# Mutations at the interface of a minibinder with a DUF3010 protein

The target was a DUF3010 domain-containing protein from Gammaproteobacteria.

Target sequence: MRKICGIELKGHEAILTVLEKQNDDSFAVKAIDKKKIALKDSENRECIKEFKKEINDFFDTNDISKVCIKKRSKKGDFAGGADTFKMEAIIQDSDVEDVILISPQAISLYQKKNDADVPCELNKYQHDAYLTALTGAKK

Starting binder sequence: NNNFTPEEREEREEMTDEIMNFFIDILDEIEKEIKKIKSEKLRKRGEKMLSMLIDIPIMILEILEAQ

Folding the sequences together gives this model.
């Protein structure tokens, strides 16, 4: 069974969800112990190594084969913070079979099309990661 | 397809975002008008039409991202 990880990068944290495809082709949220993994200090090499290890251990523990990261703008008023792009690069350098970026516009359009509710067992701060994974699962 | 420089890819991405935001804004306004319809029969017909309209920007996005 292939599991899909949805990720929202915010500040210095990777916010995580895990989806598993069901027999009816729907996706169920899988319980995870770590809902956030932090890059504690992006200017400290040991912190970079720790973040990379924690992310890869998370992917291995949860049998992740596809990672979907919510894309952020590099410029403008709503540009992602520098640490978010460092975390993105570290995650893209993982051994996971497939790592893709999902635009906010794709998320919005697919949500409008499917009118999917966010499962109540997810914390509100995980909602965008969940929608990112759900959108990326259809690709 | 790597026919574009990094700068050209960034410009295309910005254009794509602008086009998609335009469609999303239009769809939001149509949805607001559909929600005002009192007749359940007409509202459901409007919702079906809105679902079909959403397919257009999704298809355009898929084409633009395949570049």
């Amino acid at each position: 069974m292939r599991k899909i990880c949805g990720i929202e990068l915010k500040g210095h944290e990777a916010i995580l969800t895990v989806l598993e495809k069901q027999n009816d082709d729907s996706f169920a949220v899988k319980a995870i112990d770590k809902k956030k993994i932090a890059l504690k200090d992006s200017e400290n090499r040991e912190c970079i190594k720790e973040f990379k290890k924690e992310i890869n251990d998370f992917f291995d523990t949860n049998d992740i084969s596809k990672v979907c990261i919510k894309k952020r703008s590099k410029k403008g008023d709503f540009a992602g913070g520098a640490d978010t792009f460092k975390m993105e690069a570290i995650i893209q350098d993982s051994d996971v079979e497939d790592v893709i970026l999902i635009s906010p516009q794709a998320i919005s359009l697919y949500q409008k099309k499917n009118d999917a509710d966010v499962p109540c067992e997810l914390n509100k701060y995980q909602h965008d990661a969940y929608l990112t994974a759900l959108t990326g699962a259809k690709k | 397809n790597n026919n574009f420089t990094p700068e050209e890819r960034e410009e295309r991405e910005e254009m794509t975002d602008e086009i998609m935001n335009f469609f999303i804004d239009i769809l939001d306004e149509i949805e607001k008008e559909i929600k005002k319809i009192k007749s359940e029969k007409l509202r459901k017909r409007g919702e079906k039409m809105l679902s079909m309209l959403i397919d257009i920007p999704i298809m355009i996005l898929e084409i633009l991202e395949a570049q």

All structures and binding outcomes described here were predicted by computation, and none was measured.

## The second helix's periphery and the contacts with target Gln105

The first variant introduced K48E into the starting design, which served as the initial reference. Binder Lys48, on the second helix, had no persistent contact with the target. Computed binding was essentially unchanged, and the mutation was not kept. Glu48 also stayed clear of the target, which probably explains why reversing the charge mattered so little.

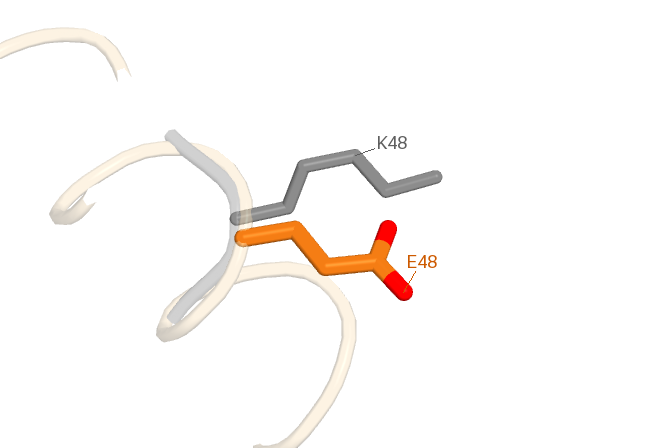
Close-up of K48E, with the old side chain in gray and the new one in orange; target residues, blue in close-ups, are too distant to appear here. Dashes in these pictures mark polar contacts in a single prediction; the text goes by what most predictions agree on, which may be fewer bonds.

E14K and D17P were made together on the first helix, where Glu14 grazed target Lys75 and Asp17 rested against target Gln105. The variant scored far below the reference and could not be placed reliably on the target. Proline may have distorted the helix, and the new lysine may have repelled Lys75, but the two effects could not be separated.

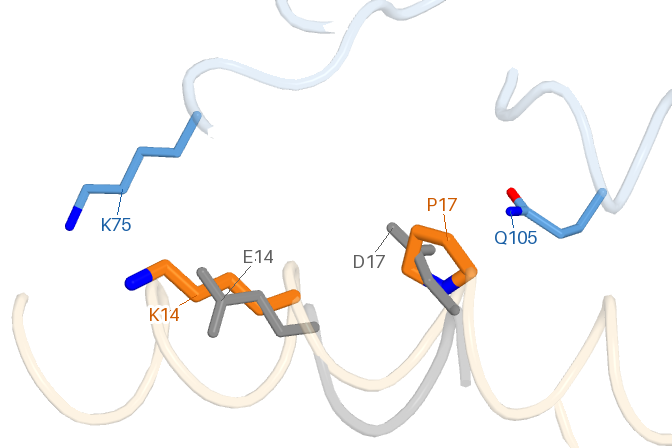
D17P and E14K laid onto the reference pose, with target Lys75 and Gln105.

N21Y replaced a first-helix asparagine that was hydrogen-bonded to target Gln105. The modelled interface deteriorated. Tyr21 kept a hydrogen bond to Gln105 and also lay against it, while binder Asp17 switched from packing to hydrogen bonding with the same residue. These contacts did not explain the decline, although the ring may have fitted less comfortably than the small amide.

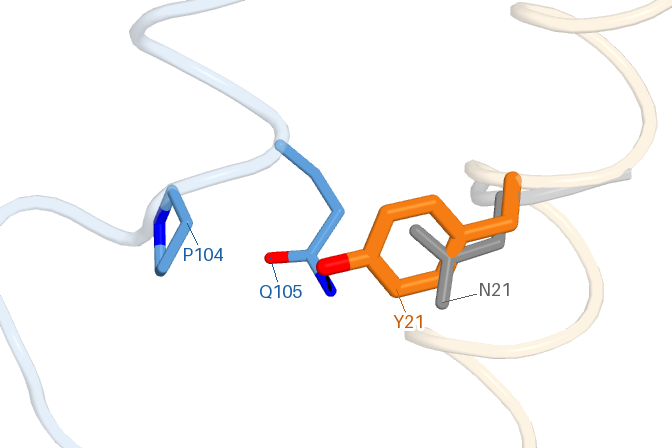
N21Y beside target Pro104 and Gln105.

## The target's lysines and the patch around its Leu109

The next variant combined N21L, at the residue hydrogen-bonded to target Gln105, with D55W, at a second-helix aspartate paired with target Lys113. Computed binding went down sharply, and no dependable binding geometry emerged. Neither new side chain could reproduce the original polar interaction, so either loss, or the bulk of tryptophan, may have been responsible.

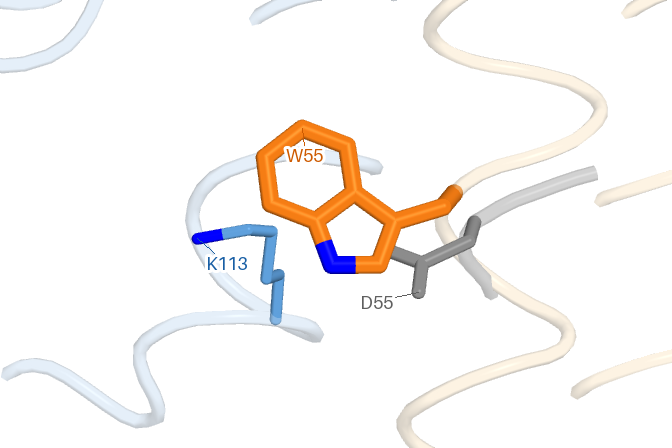
D55W beside target Lys113.

E10L and I58V altered separate regions. Binder Glu10 lay against target Lys75 and formed a salt bridge with it, while Ile58, on the second helix, nestled among target Leu109, Tyr110 and Lys113. This variant was greatly inferior by the score, and its position on the target was uncertain. Leucine removed a complementary charge and valine shortened a well-surrounded hydrophobic side chain, and both were plausible causes.

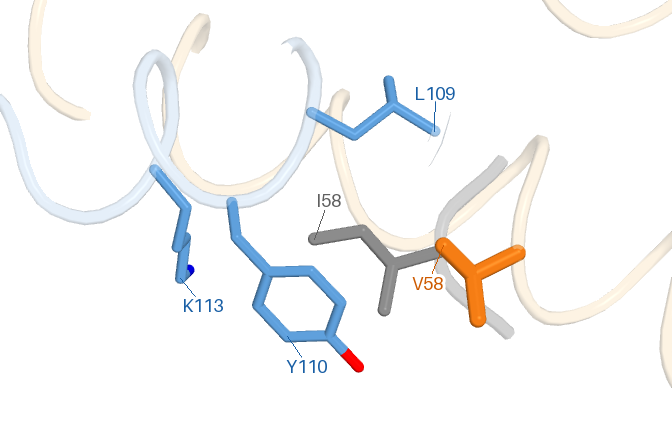
I58V laid onto the reference pose, with target Leu109, Tyr110 and Lys113.

M20N and D28W both fell on the first helix, where Met20 leaned on target Gln105 and Asp28 formed a salt bridge with target Lys112. The modelled interface deteriorated severely, leaving no trustworthy arrangement to inspect. Asparagine may have been too short and polar to replace methionine, while tryptophan offered no negative charge to the lysine.

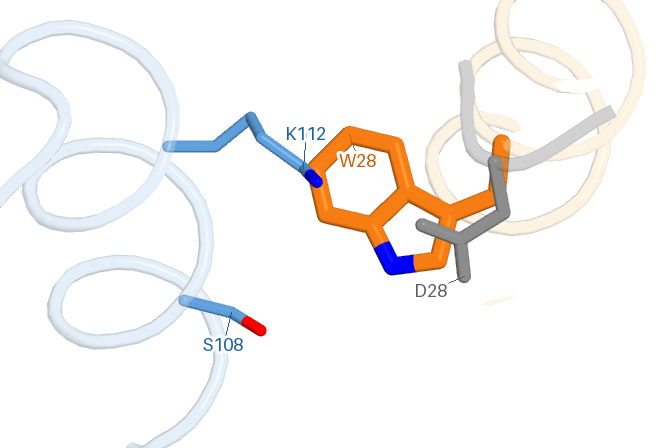
D28W with target Ser108 and Lys112.

I24A and P57K changed one residue on each binder helix. Both had touched target Leu109, and Ile24 also met target Gln105. Computed binding fell steeply, and the prediction did not settle on a convincing complex. Alanine would have covered less of the leucine, and lysine would have brought a positive charge to a hydrophobic spot near the target's own lysines. Either could have undermined the patch.

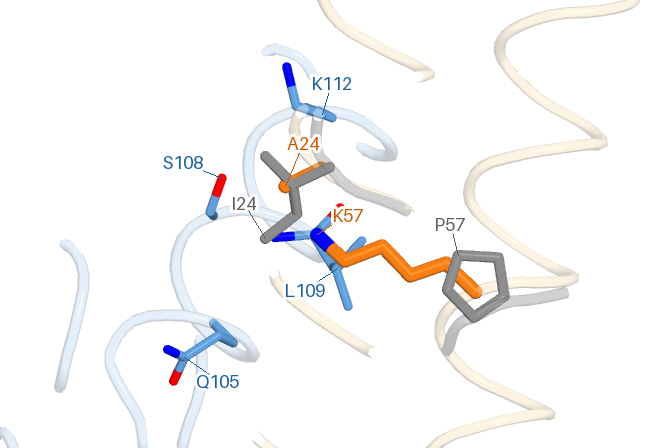
I24A and P57K laid onto the reference pose, with target Gln105, Ser108, Leu109 and Lys112.

D17Q was paired with I54Y. Binder Asp17 had rested on target Gln105, and Ile54, on the second helix, against target Lys112 and Lys113. The variant scored below the reference. Gln17 preserved the Gln105 contact, and Tyr54 reached target Leu109 as well as both lysines. However, binder Glu31 lost its salt bridge to Lys112 and binder Ser51 lost a hydrogen bond to Lys113. The larger ring may have disturbed the lysines, although it was not tested alone.

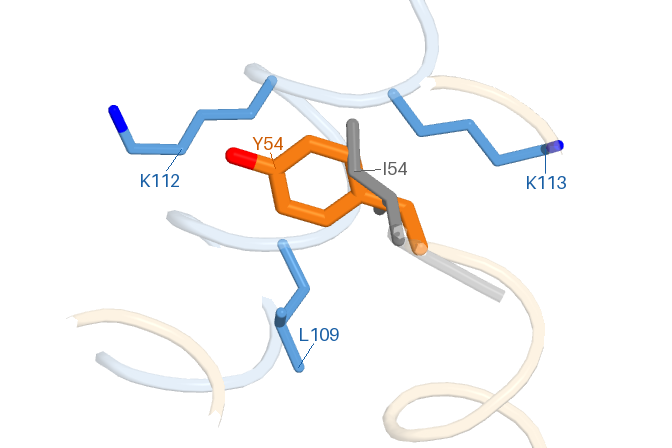
I54Y among target Leu109, Lys112 and Lys113.

## Acidic residues facing the target helix

D17A on its own trimmed the binder aspartate that lay against target Gln105. Computed binding held level, so the starting design remained the reference. Ala17 only brushed Gln105, suggesting that the original contact contributed little. The earlier collapse with E14K and D17P was therefore unlikely to reflect simply the loss of the aspartate side chain.

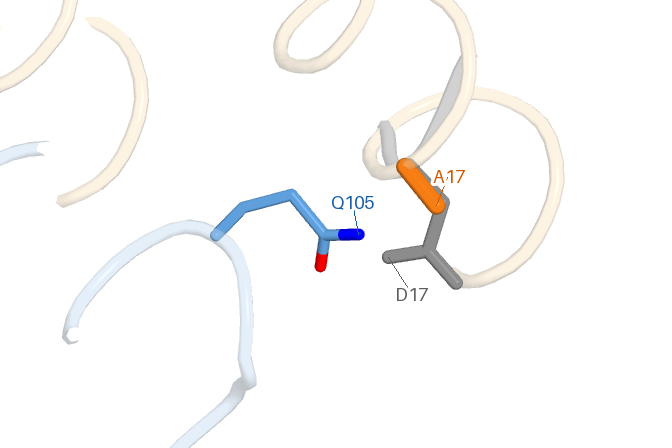
D17A beside target Gln105.

D55E and I58M lengthened two second-helix side chains: Asp55, the salt-bridge partner of target Lys113, and Ile58, which contacted target Leu109, Tyr110 and Lys113. The result was inferior by the score. Glu55 kept the bridge and added packing, but Met58 no longer touched Tyr110, and binder Glu62 lost its hydrogen bond to that tyrosine. Elsewhere, binder Leu61 gained and Asp17 lost contact with target Gln105, while binder Glu65 bonded to target Ser103. Poorer engagement of Tyr110 was a possible cause, though neither mutation was isolated.

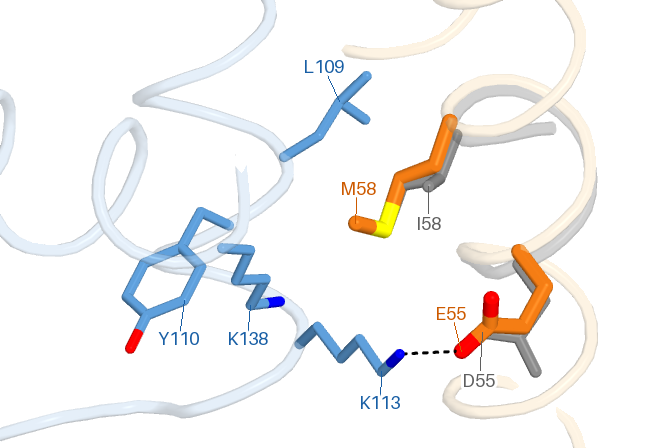
I58M and D55E with target Leu109, Tyr110, Lys113 and Lys138.

E62D shortened the second-helix glutamate that was hydrogen-bonded to target Tyr110. The variant scored about level with the reference and was not retained. Asp62 formed a salt bridge with target Lys139 instead, so one polar interaction apparently compensated for the other.

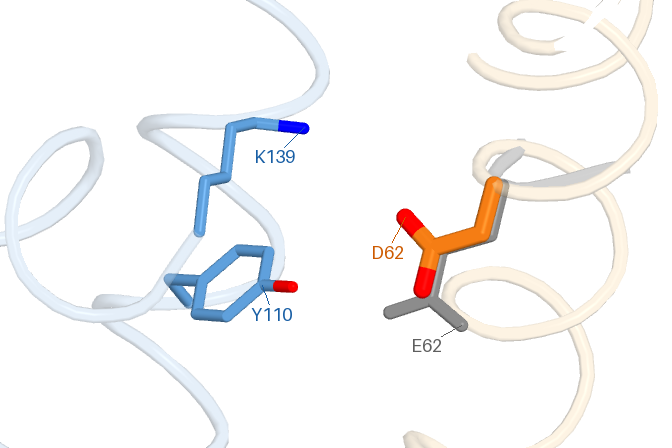
E62D with target Tyr110 and Lys139.

D17A was then combined with R45A. Binder Asp17 touched target Gln105, whereas Arg45, on the second helix, had no lasting partner on the target. The modelled interface was neither better nor worse, and the reference stood. Ala17 again skimmed Gln105, Ala45 made no regular contact, and binder Glu65 gained a hydrogen bond to target Ser103. Both replaced side chains appeared dispensable.

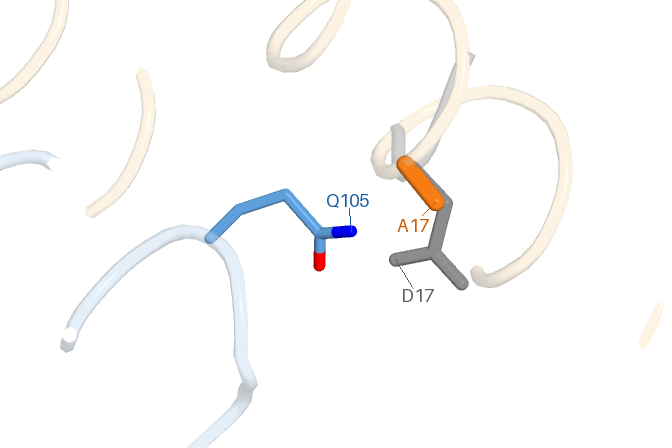
D17A, from the variant also carrying R45A, beside target Gln105.

## Along and behind the binding face

P57S replaced the proline within the binder's second helix that sat against target Leu109. Computed binding went up, and this variant became the reference. Ser57 retained the contact, and binder Leu61 now reached Leu109 too. The gain came despite the loss of three binder contacts: Asp17 with target Gln105, the Glu31 salt bridge to target Lys112, and a backbone hydrogen bond between Ser51 and target Lys113. Proline cannot donate a helical hydrogen bond, so its removal may have let the helix settle more favorably over the leucine.

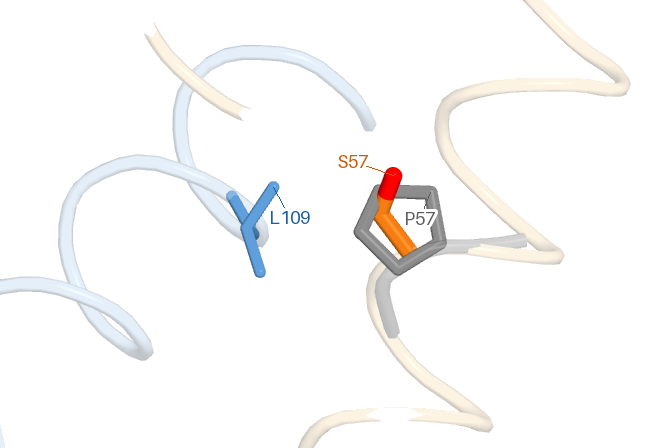
P57S against target Leu109.

L42E and G46A were added to the P57S design, at two second-helix positions that did not consistently touch the target. The modelled interface improved, and both mutations were carried into the new reference. Neither new residue engaged the target, but binder Asp17 returned to target Gln105, and binder Glu31 recovered its bridge to target Lys112. The effect was probably indirect. Alanine favors helices more than glycine does, and glutamate could suit the basic residues nearby in the binder, but the share of each remained unknown.

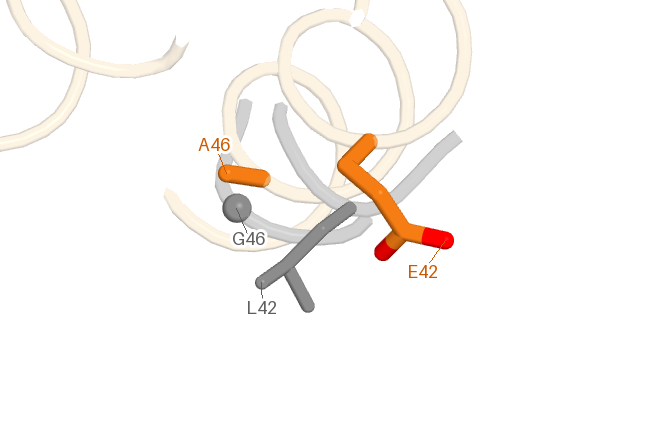
L42E and G46A, with no target residue near enough to be drawn.

In this new background, D17A again shortened the binder residue resting on target Gln105. Computed binding stayed about the same, and the mutation was left out. Ala17 made only a glancing contact, while binder Leu61 gained one with Gln105. As before, the aspartate seemed to add little.

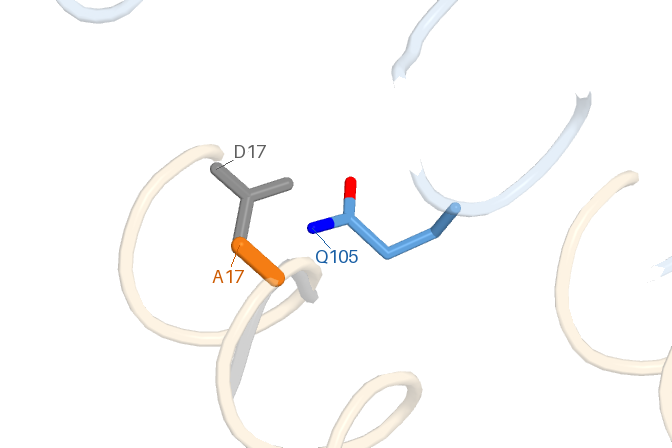
D17A in the updated background, beside target Gln105.

I19F and D55S changed Ile19, a first-helix residue without a stable target contact, and Asp55, the binder's charged partner for target Lys113. The variant scored below the reference and was dropped. Phe19 remained outside the interface, Ser55 scarcely reached Lys113, and binder Leu61 picked up a contact with target Gln105. Loss of the salt bridge was the likelier cause, although phenylalanine could also have disturbed the binder's own packing.

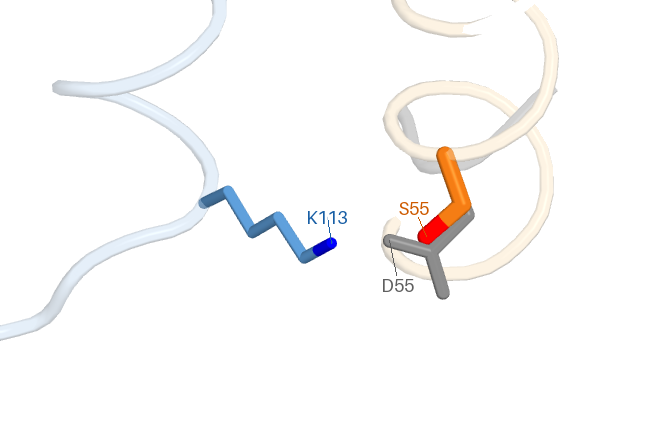
D55S beside target Lys113.

## The interface as a whole

The best design carried L42E, G46A and P57S. It scored far above the starting design, and its interface was predicted with confidence.

Final binder sequence: NNNFTPEEREEREEMTDEIMNFFIDILDEIEKEIKKIKSEKERKRAEKMLSMLIDISIMILEILEAQ

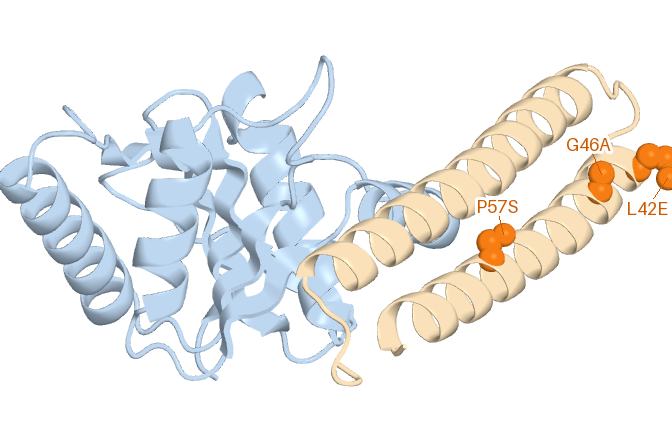
The whole final complex, with the target in pale blue, the binder in pale orange and the side chains that differ from the start as orange spheres.

The predictions favored a hydrophobic center laid over the target helix. Binder Ile24, Ile58 and Leu61 gathered around target Leu109 together with the small Ser57, while Met20 covered target Gln105 and Ile54 lay against target Lys112 and Lys113. At binder position 21, a compact amide bonded to Gln105 was preferred to tyrosine.

Around this center, the models favored acidic side chains facing the target's lysines: binder Glu10 and Glu14 with Lys75, Glu13 with Lys71, Asp28 and Glu31 with Lys112, Asp55 with Lys113, and Glu65 with Lys139. Binder position 62 accepted either acid, positions 17 and 45 tolerated alanine, and position 48 tolerated charge reversal.

Computed binding went down in variants that removed the acids at binder positions 10, 28 or 55, shrank the hydrophobic residues at 20, 24 or 58, or introduced aromatic rings at the interface. It also fell in those carrying Pro17, Lys57 or Met58. Most of these mutations came in pairs, so each is a caution rather than an established cause. The predicted gains came from variants that removed proline or glycine from the second helix, suggesting that this target is best met by regular helices presenting aliphatic side chains within an acidic rim.